Researcher: The target is an acyl carrier protein from Mycoplasmatota: MKKLIYDKLRSFTNKSFKDDDDIYSIGIDSLDFVELITDVEEKYKIEITDEELLKVKTVKDVVDLIESKLQK

The starting antibody Fv, numbered sequentially along each chain, is: VH: EVKLEESGGGLVQPGGSMKLSCVASGFTSSIYAINWVRQSPEKGLEWVAEIVFYGSGTVTYYAESVKGRFTISSDKSKRSVYLQMNNLRAEDTGIYFCSLYEEKKLYWGQGTLVTVSS VL: QAVVTQESALTTSPGETVTLTCRSSTGAISTSDSANWVQEKPDHLFTGLIGGTSNRFPGVPARFSGSLIGDKAALTITGAQTDDEAIYFCALPIFGGIVFGGGTKLTVL

The two are predicted to dock like this:
Amino acid sequence: MKKLIYDKLRSFTNKSFKDDDDIYSIGIDSLDFVELITDVEEKYKIEITDEELLKVKTVKDVVDLIESKLQK
Amino acid sequence: EVKLEESGGGLVQPGGSMKLSCVASGFTSSIYAINWVRQSPEKGLEWVAEIVFYGSGTVTYYAESVKGRFTISSDKSKRSVYLQMNNLRAEDTGIYFCSLYEEKKLYWGQGTLVTVSS
Amino acid sequence: QAVVTQESALTTSPGETVTLTCRSSTGAISTSDSANWVQEKPDHLFTGLIGGTSNRFPGVPARFSGSLIGDKAALTITGAQTDDEAIYFCALPIFGGIVFGGGTKLTVL
């Protein structure tokens, strides 16, 4: 799962990044982010709320959020 | 052609409330954002709030200076975005612009003046 | 918090080439970033010039170009005109907002 999310993030930016990097510093914007979320929601048939999205601050937070929804 | 028209500005006393409106048209993407941005002599251009549209959903973001006081909302059937501003302060004074972000480009309206003064 | 830095003022002459720069505190600006250049003229008239770091808005004269110079975004005006006298803002849409530079006052004498 982590590799798949990293590959998707790399499709939006050519910058290097790692788990503890702030999501706003890696070269993606809000539209890139919601496109990633939409693709994940469709592929895995999950729903991510705006309250959950608001807690995202780092690259790790994106990974953890998506993995948590898959474990239910 | 992208068109943006802001309205609802005026004079208001500290602690008061005001609602701004933005009518947006002429854009084609299903994924886009509307931002409120304000300009003042003290702070220059300052981002205030964002609503992001994606599919049937939205997500909103706020500058720390306005969290809990300002609420961005929309009525997609009217192509309108609103900024409800509560508990206004003198430092909220400025020209408020609605800005459309799509396909890596920011489009601008003409602004509406908000003055918070006793 | 991310900070975008621009020259506070630049002076050029008609016919000259001038370059304005934009730096982000969060790292190098790259082709994957969405750097925007916005022109402000009196009275608070904002016109988008460049988005996506290098893409001109429709109707923007070809003398305006966006590029990267090292870690910075750059706006180049090739053959400046007297009506190019304005304030130019760099705007960087990011996750969860937009970071604005302080603006560069361009004087054309």

All structures here are computed, and every verdict on binding comes from those predictions rather than from measurement.

What does light-chain S34Y do?

Modeller: Predicted affinity is essentially unchanged. The CDR-L1 serine only grazes target Asp29, whereas tyrosine lies against target Asp29 and Asp32 and hydrogen-bonds to Asp32 and the Phe12 backbone. Losses elsewhere, including the bond from light-chain Thr31 to target Asn14, may offset that. The starting design remains the current lead.

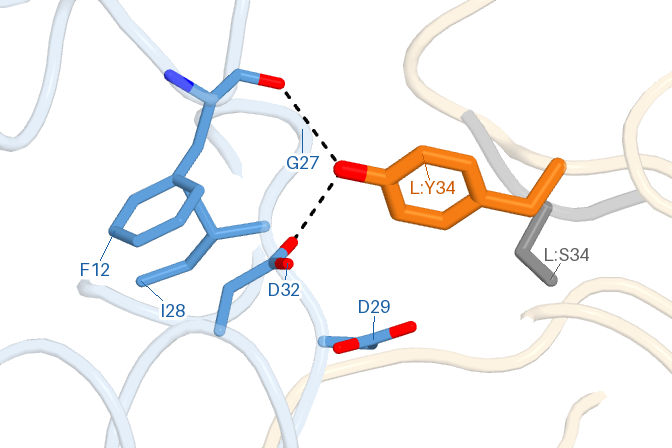
Light-chain S34Y near target Phe12, Asp29 and Asp32, with the old side chain gray, the new one orange and target residues blue. In every panel, a dashed line is a polar contact in that particular model; the discussion ignores those that don't recur across predictions.

Researcher: What about heavy-chain E50G + light-chain D33E + I94D?

Modeller: Predicted affinity decreases. Light-chain Glu33 preserves the salt bridge to target Lys15, but heavy-chain Gly50 loses the glutamate's hydrogen bond to target Ser30, and light-chain Asp94 keeps only part of the isoleucine's backbone bonding to that serine. A carboxylate near target Asp29 may also be unwelcome, though the mutations' effects cannot be separated.

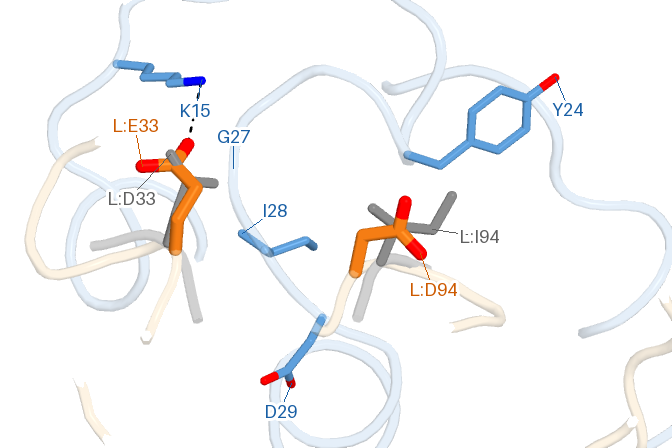
Light-chain I94D + D33E with target Lys15, Tyr24 and Asp29.

Researcher: And heavy-chain E102R + light-chain F95W + G96S?

Modeller: This combination is expected to hurt. In CDR-L3, tryptophan retains the phenylalanine's contacts with target Ile23, Tyr24 and Phe33 and extends to Val56. However, light-chain Ser96 loses the glycine's backbone hydrogen bond to target Ser30, and light-chain Ile94 loses some bonding there too. Heavy-chain position 102 stays marginal. The bulkier loop may fit less well around target Ser30.

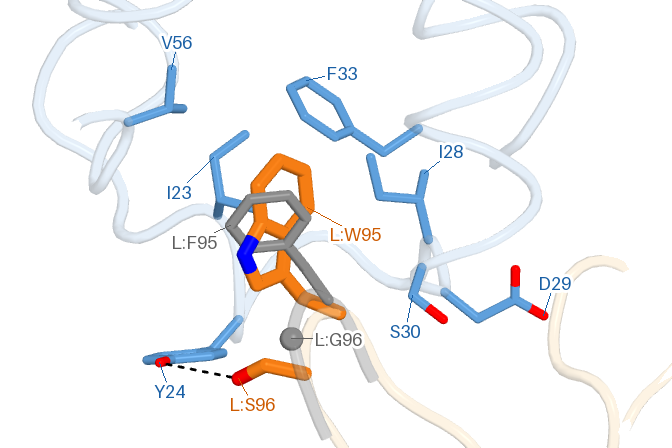
Light-chain F95W + G96S among target Ile23, Tyr24, Ser30, Phe33 and Val56.

Researcher: How does heavy-chain V52M fare?

Modeller: Predicted affinity is much lower. This CDR-H2 valine rests against target Val34, and methionine keeps that contact while also reaching target Ser30. The contacts alone don't explain so large a drop, but a long, flexible side chain may crowd a space suited to a compact one.

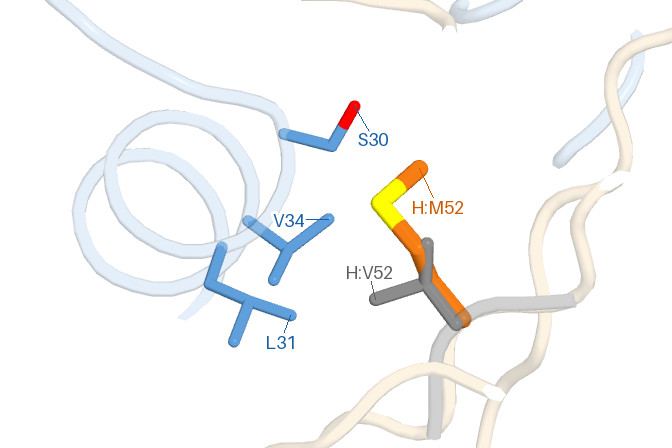
Heavy-chain V52M beside target Ser30, Leu31 and Val34.

Researcher: What happens with heavy-chain E50S + light-chain I29Y + S32H?

Modeller: Predicted affinity holds about level. Heavy-chain Ser50 gives up the hydrogen bond to target Ser30, and light-chain position 29 has no lasting contact either way. Light-chain His32 trades some of the serine's hydrogen bonding for contact with target Phe12, while still bonding to Asn14. The salt bridge to target Lys15 also goes, so neither it nor the heavy-chain Glu50 bond looks indispensable.

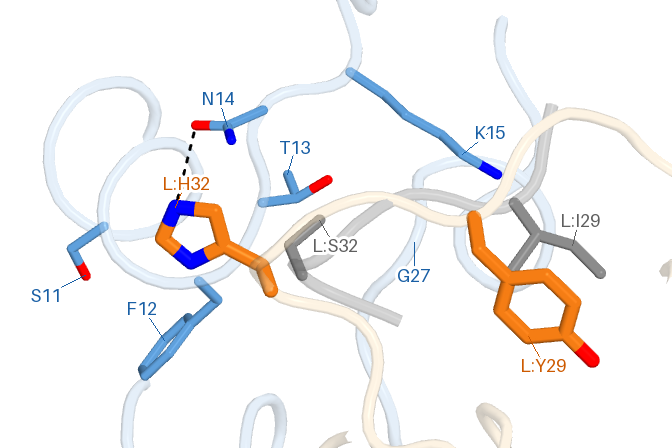
Light-chain S32H + I29Y by target Phe12, Thr13, Asn14 and Lys15.

Researcher: What does light-chain F95Y give?

Modeller: It is predicted to strengthen binding, and this mutant becomes the current lead. Like phenylalanine, tyrosine sits against target Ile23, Tyr24 and Phe33, with a backbone hydrogen bond to Ile28. Heavy-chain Tyr54 gains a bond to target Asp50 as heavy-chain Val59 loses contacts, but that bond also appears in weaker mutants. The contacts leave the gain unexplained.

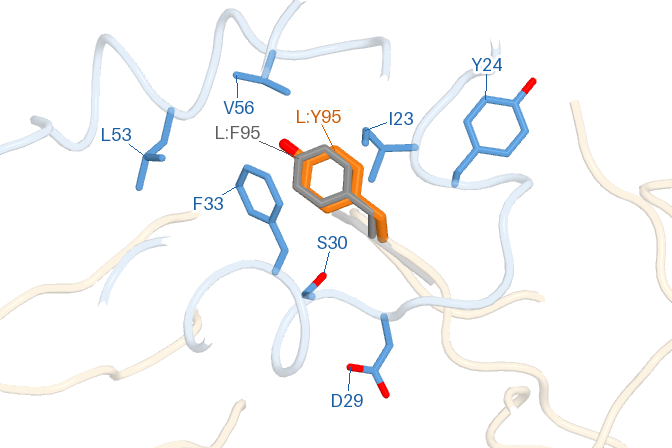
Light-chain F95Y with target Ile23, Tyr24 and Phe33.

Researcher: How about heavy-chain E102D + light-chain S32G + G96Y?

Modeller: Predicted affinity decreases sharply. Light-chain Gly32 loses the serine's contact with target Thr13 and its hydrogen bonds to Asn14, and neighboring CDR-L1 bonds go too. Light-chain Tyr96 meets target Tyr24 but forfeits the backbone bond to target Ser30. Heavy-chain position 102 makes no persistent contact before or after. Disturbing both light-chain loops together plausibly accounts for the drop.

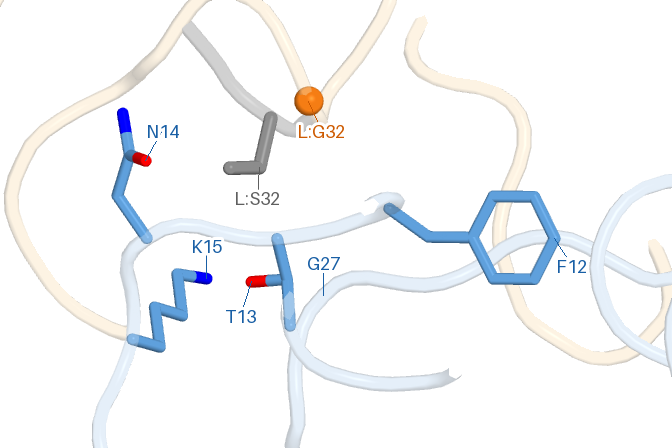
Light-chain S32G near target Thr13, Asn14 and Lys15.

Researcher: And light-chain S30L?

Modeller: That is computed to be unfavorable. The serine hydrogen-bonds to target Asn14, while leucine can only lean against it. Light-chain Thr31 also loses its bond to that asparagine, and light-chain Ala28 its backbone bond to target Lys15. This polar stretch of the target seems to prefer a small hydrogen-bonding partner.

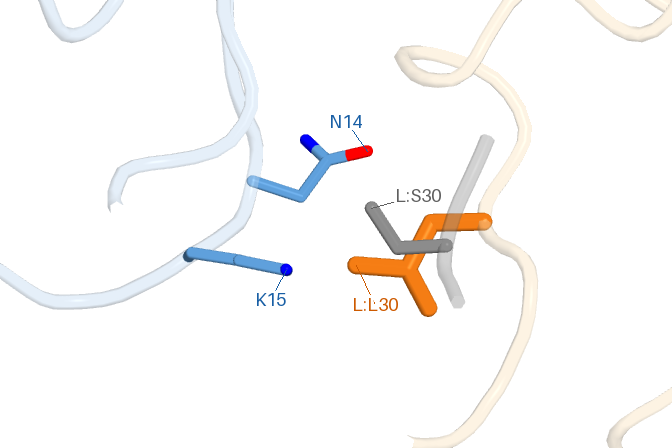
Light-chain S30L beside target Asn14 and Lys15.

Researcher: What comes of heavy-chain G57S + E103H + light-chain S30T?

Modeller: Predicted affinity increases, and all three mutations join the current lead. Threonine keeps a hydroxyl for the bond to target Asn14 and adds contact with Lys15. Neither heavy-chain position engages the target consistently, before or after, although removing a glutamate could ease repulsion from the target's acidic residues. No single mutation can be given the credit.

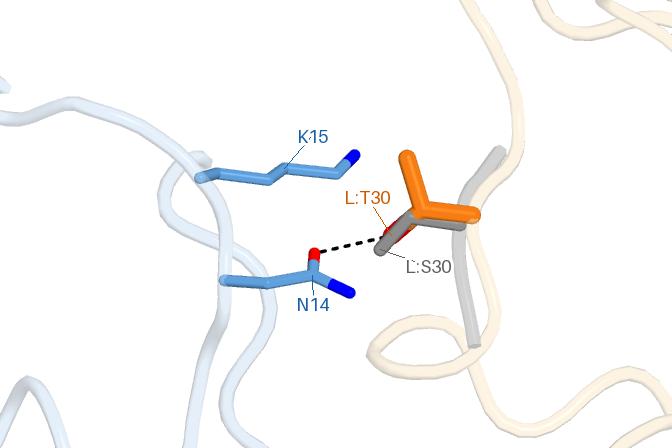
Light-chain S30T with target Asn14 and Lys15.

Researcher: What is the effect of heavy-chain V59Y?

Modeller: Predicted affinity hardly moves. The CDR-H2 valine touches target Asp50 and Leu54, while tyrosine instead meets Val34 and Leu53 and hydrogen-bonds to Thr38. It appears to exchange one set of contacts for another of similar worth, and valine stays.

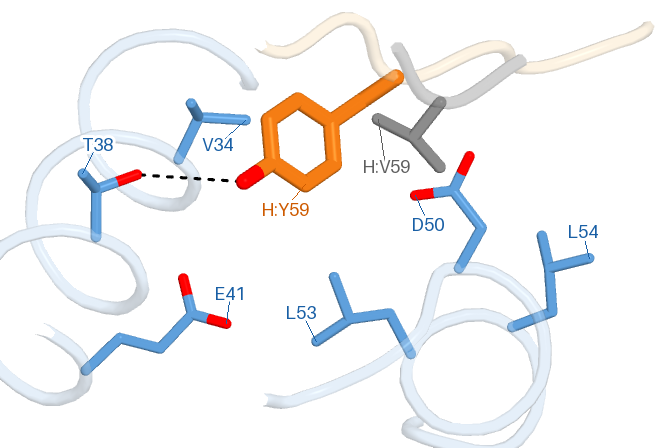
Heavy-chain V59Y among target Val34, Thr38, Asp50, Leu53 and Leu54.

Researcher: What about heavy-chain T58D + E102A + light-chain I94D?

Modeller: These are predicted to weaken binding greatly. The original residues only skim the target: heavy-chain Thr58 at Asp50, heavy-chain Glu102 at Leu31, and light-chain Ile94 around Asp29. The mutant cannot be placed reliably, so its contacts are unknown. Both new aspartates would sit near target aspartates, making repulsion a plausible but unproven cause.

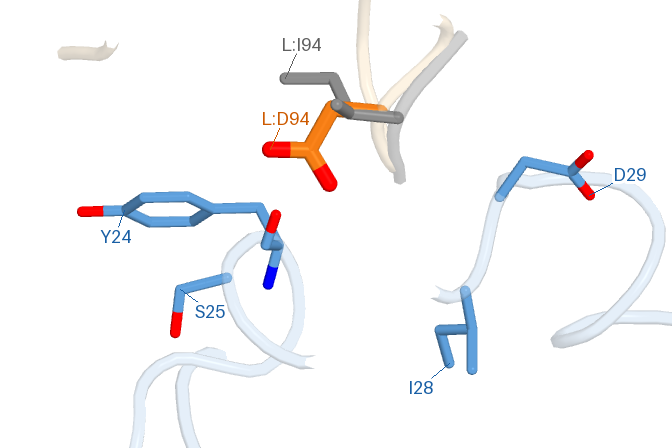
Light-chain I94D, laid onto the earlier design's pose, near target Tyr24, Ile28 and Asp29.

Researcher: And light-chain S32T?

Modeller: Predicted affinity stays much the same. Threonine retains the serine's hydrogen bonds to target Asn14, adds one to Thr13 and reaches Phe12, while contact with Gly27 fades. Serine may already supply what this spot needs, so the current lead keeps it.

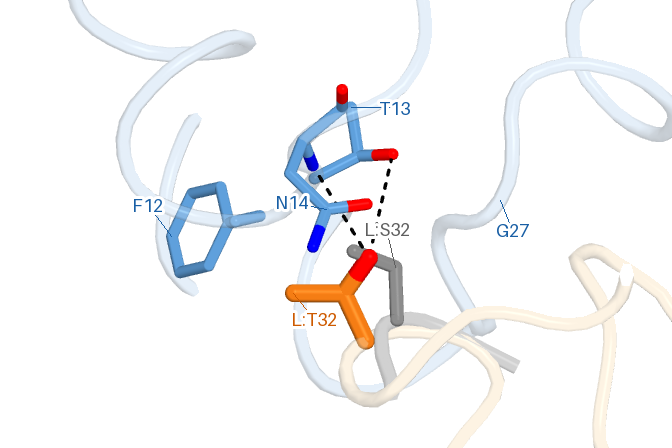
Light-chain S32T by target Phe12, Thr13, Asn14 and Gly27.

Researcher: How does heavy-chain A33F turn out?

Modeller: It is computed to be highly unfavorable. This CDR-H1 alanine just brushes target Leu31, and with phenylalanine the prediction settles on no trustworthy binding arrangement. There is probably too little room for a ring, since slight contact need not mean an empty pocket.

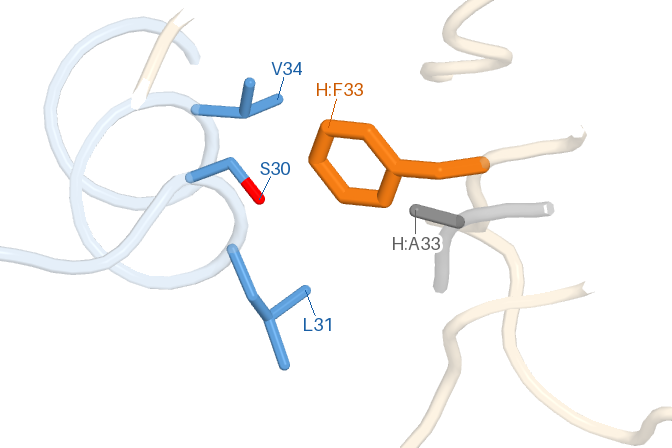
Heavy-chain A33F near target Ser30, Leu31 and Val34.

Researcher: What does heavy-chain Y101E do?

Modeller: It is expected neither to help nor to hurt. The CDR-H3 tyrosine hydrogen-bonds to target Asp29 and lies against Leu31. Glutamate keeps the leucine contact but swaps the bond for a like charge near Asp29. Light-chain Pro93 gains contact with that aspartate, though this hardly explains the tolerance. Tyrosine is retained.

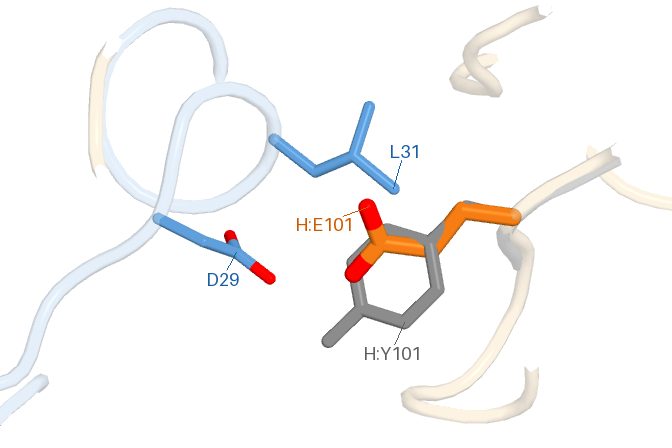
Heavy-chain Y101E with target Asp29 and Leu31.

Researcher: And heavy-chain V59L + light-chain I94L + Y95G?

Modeller: Predicted affinity is about equal to the current lead's, which stands. Light-chain Gly95 gives up the tyrosine's hydrophobic contacts and its backbone bond to target Ile28, and light-chain position 94 remains marginal. Meanwhile, heavy-chain Leu59 adds target Phe33 and Leu53 to the valine's contacts, and heavy-chain Tyr61 switches from target Leu54 to Tyr24. The heavy chain may be covering the surface that the ring vacates.

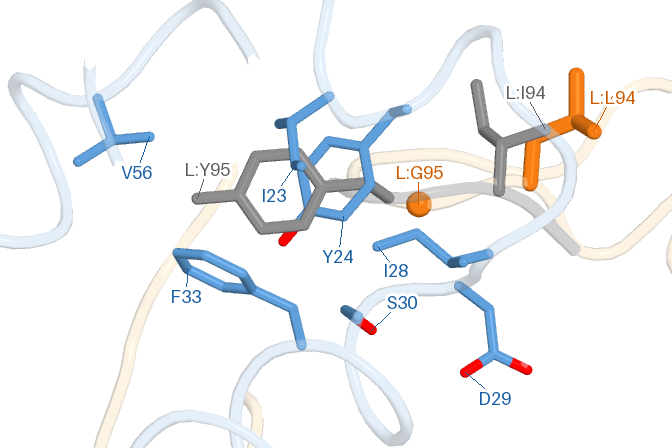
Light-chain Y95G + I94L near target Ile23, Tyr24, Ile28 and Phe33.

Researcher: What about light-chain Y95L?

Modeller: Predicted affinity is higher, making this mutant the current lead. Leucine keeps the tyrosine's contacts with target Ile23, Tyr24 and Phe33 and the backbone bond to Ile28, and also nestles against Ile28, Asp29 and Ser30. Light-chain Ile94 regains backbone bonding to target Ser30, and heavy-chain Tyr61 reaches target Tyr24, although light-chain Thr30 leaves target Lys15. A branched side chain seems to fit this hydrophobic patch more snugly than a ring.

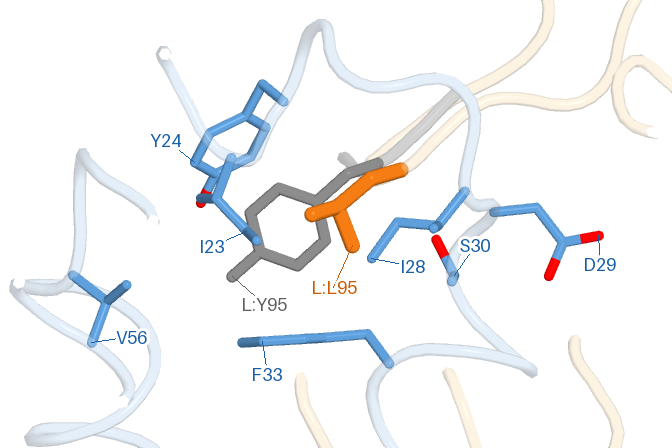
Light-chain Y95L among target Ile23, Tyr24, Ile28, Asp29, Ser30 and Phe33.

Researcher: What happens with light-chain S32Y?

Modeller: There is no appreciable change in predicted affinity. Tyrosine spreads along target Ser11 through Asn14 but loses the serine's hydrogen bond to the Asn14 backbone, and light-chain Asp33 loses its salt bridge to target Lys15. Broader contact apparently balances the polar losses, and serine stays.

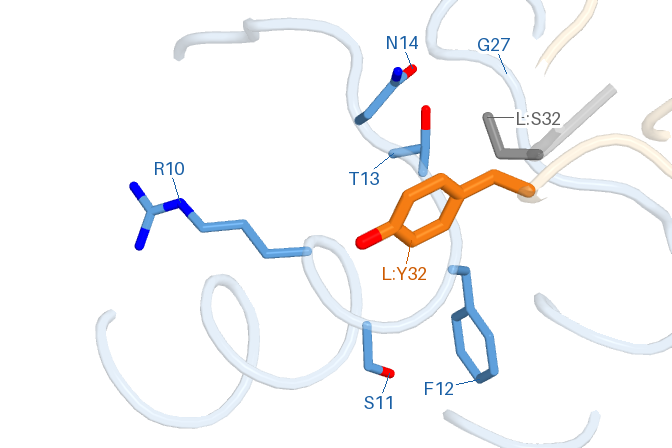
Light-chain S32Y along target Ser11, Phe12, Thr13 and Asn14.

Researcher: Which design is best overall?

Modeller: The one carrying heavy-chain G57S + E103H and light-chain S30T + F95L, with position 95 reached by way of tyrosine. Its predicted affinity is far higher than the starting design's, and its interface is modelled with confidence: VH: EVKLEESGGGLVQPGGSMKLSCVASGFTSSIYAINWVRQSPEKGLEWVAEIVFYGSSTVTYYAESVKGRFTISSDKSKRSVYLQMNNLRAEDTGIYFCSLYEHKKLYWGQGTLVTVSS VL: QAVVTQESALTTSPGETVTLTCRSSTGAITTSDSANWVQEKPDHLFTGLIGGTSNRFPGVPARFSGSLIGDKAALTITGAQTDDEAIYFCALPILGGIVFGGGTKLTVL

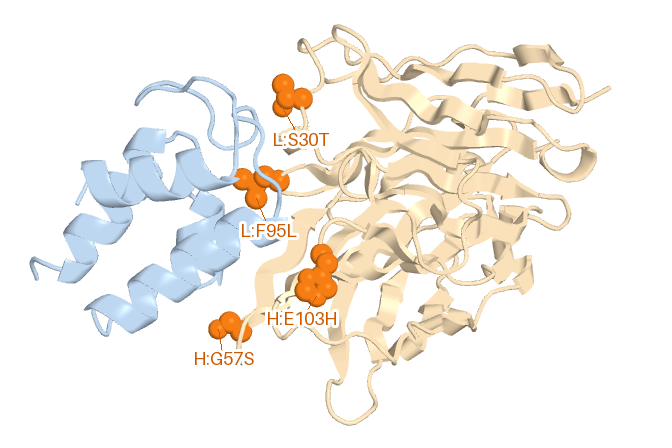
The whole final complex, with the target pale blue, the binder pale orange and side chains that differ from the start as orange spheres.

Researcher: So what does this target want from a binder?

Modeller: The predictions favor a close-fitting CDR-L3, with leucine at light-chain 95 against target Ile23, Tyr24 and Phe33, and the backbones of light-chain Ile94 and Gly96 bonded to target Ser30. Around target Thr13 and Asn14, they favor small hydroxyl-bearing residues at light-chain 30 to 32, although position 32 also accepts larger ones.

Charge pairing completes the polar interface: light-chain Asp33 meets target Lys15, and heavy-chain Lys104 meets target Asp29 and Asp32. Heavy-chain Glu50 and Tyr101 add hydrogen bonds but look replaceable. Heavy-chain Ile31, Val52, Tyr54, Val59 and Tyr61 cover the largely hydrophobic surface around target Leu31, Val34 and Leu54, with room for variation at heavy-chain 59.

The predictions disfavor phenylalanine at heavy-chain 33, methionine at heavy-chain 52 and leucine at light-chain 30. Aspartate at light-chain 94 and replacements for light-chain Gly96 or heavy-chain Glu102 also deserve caution, though they appear only in combinations. Throughout, the models reward fit more reliably than extra bulk or extra contacts.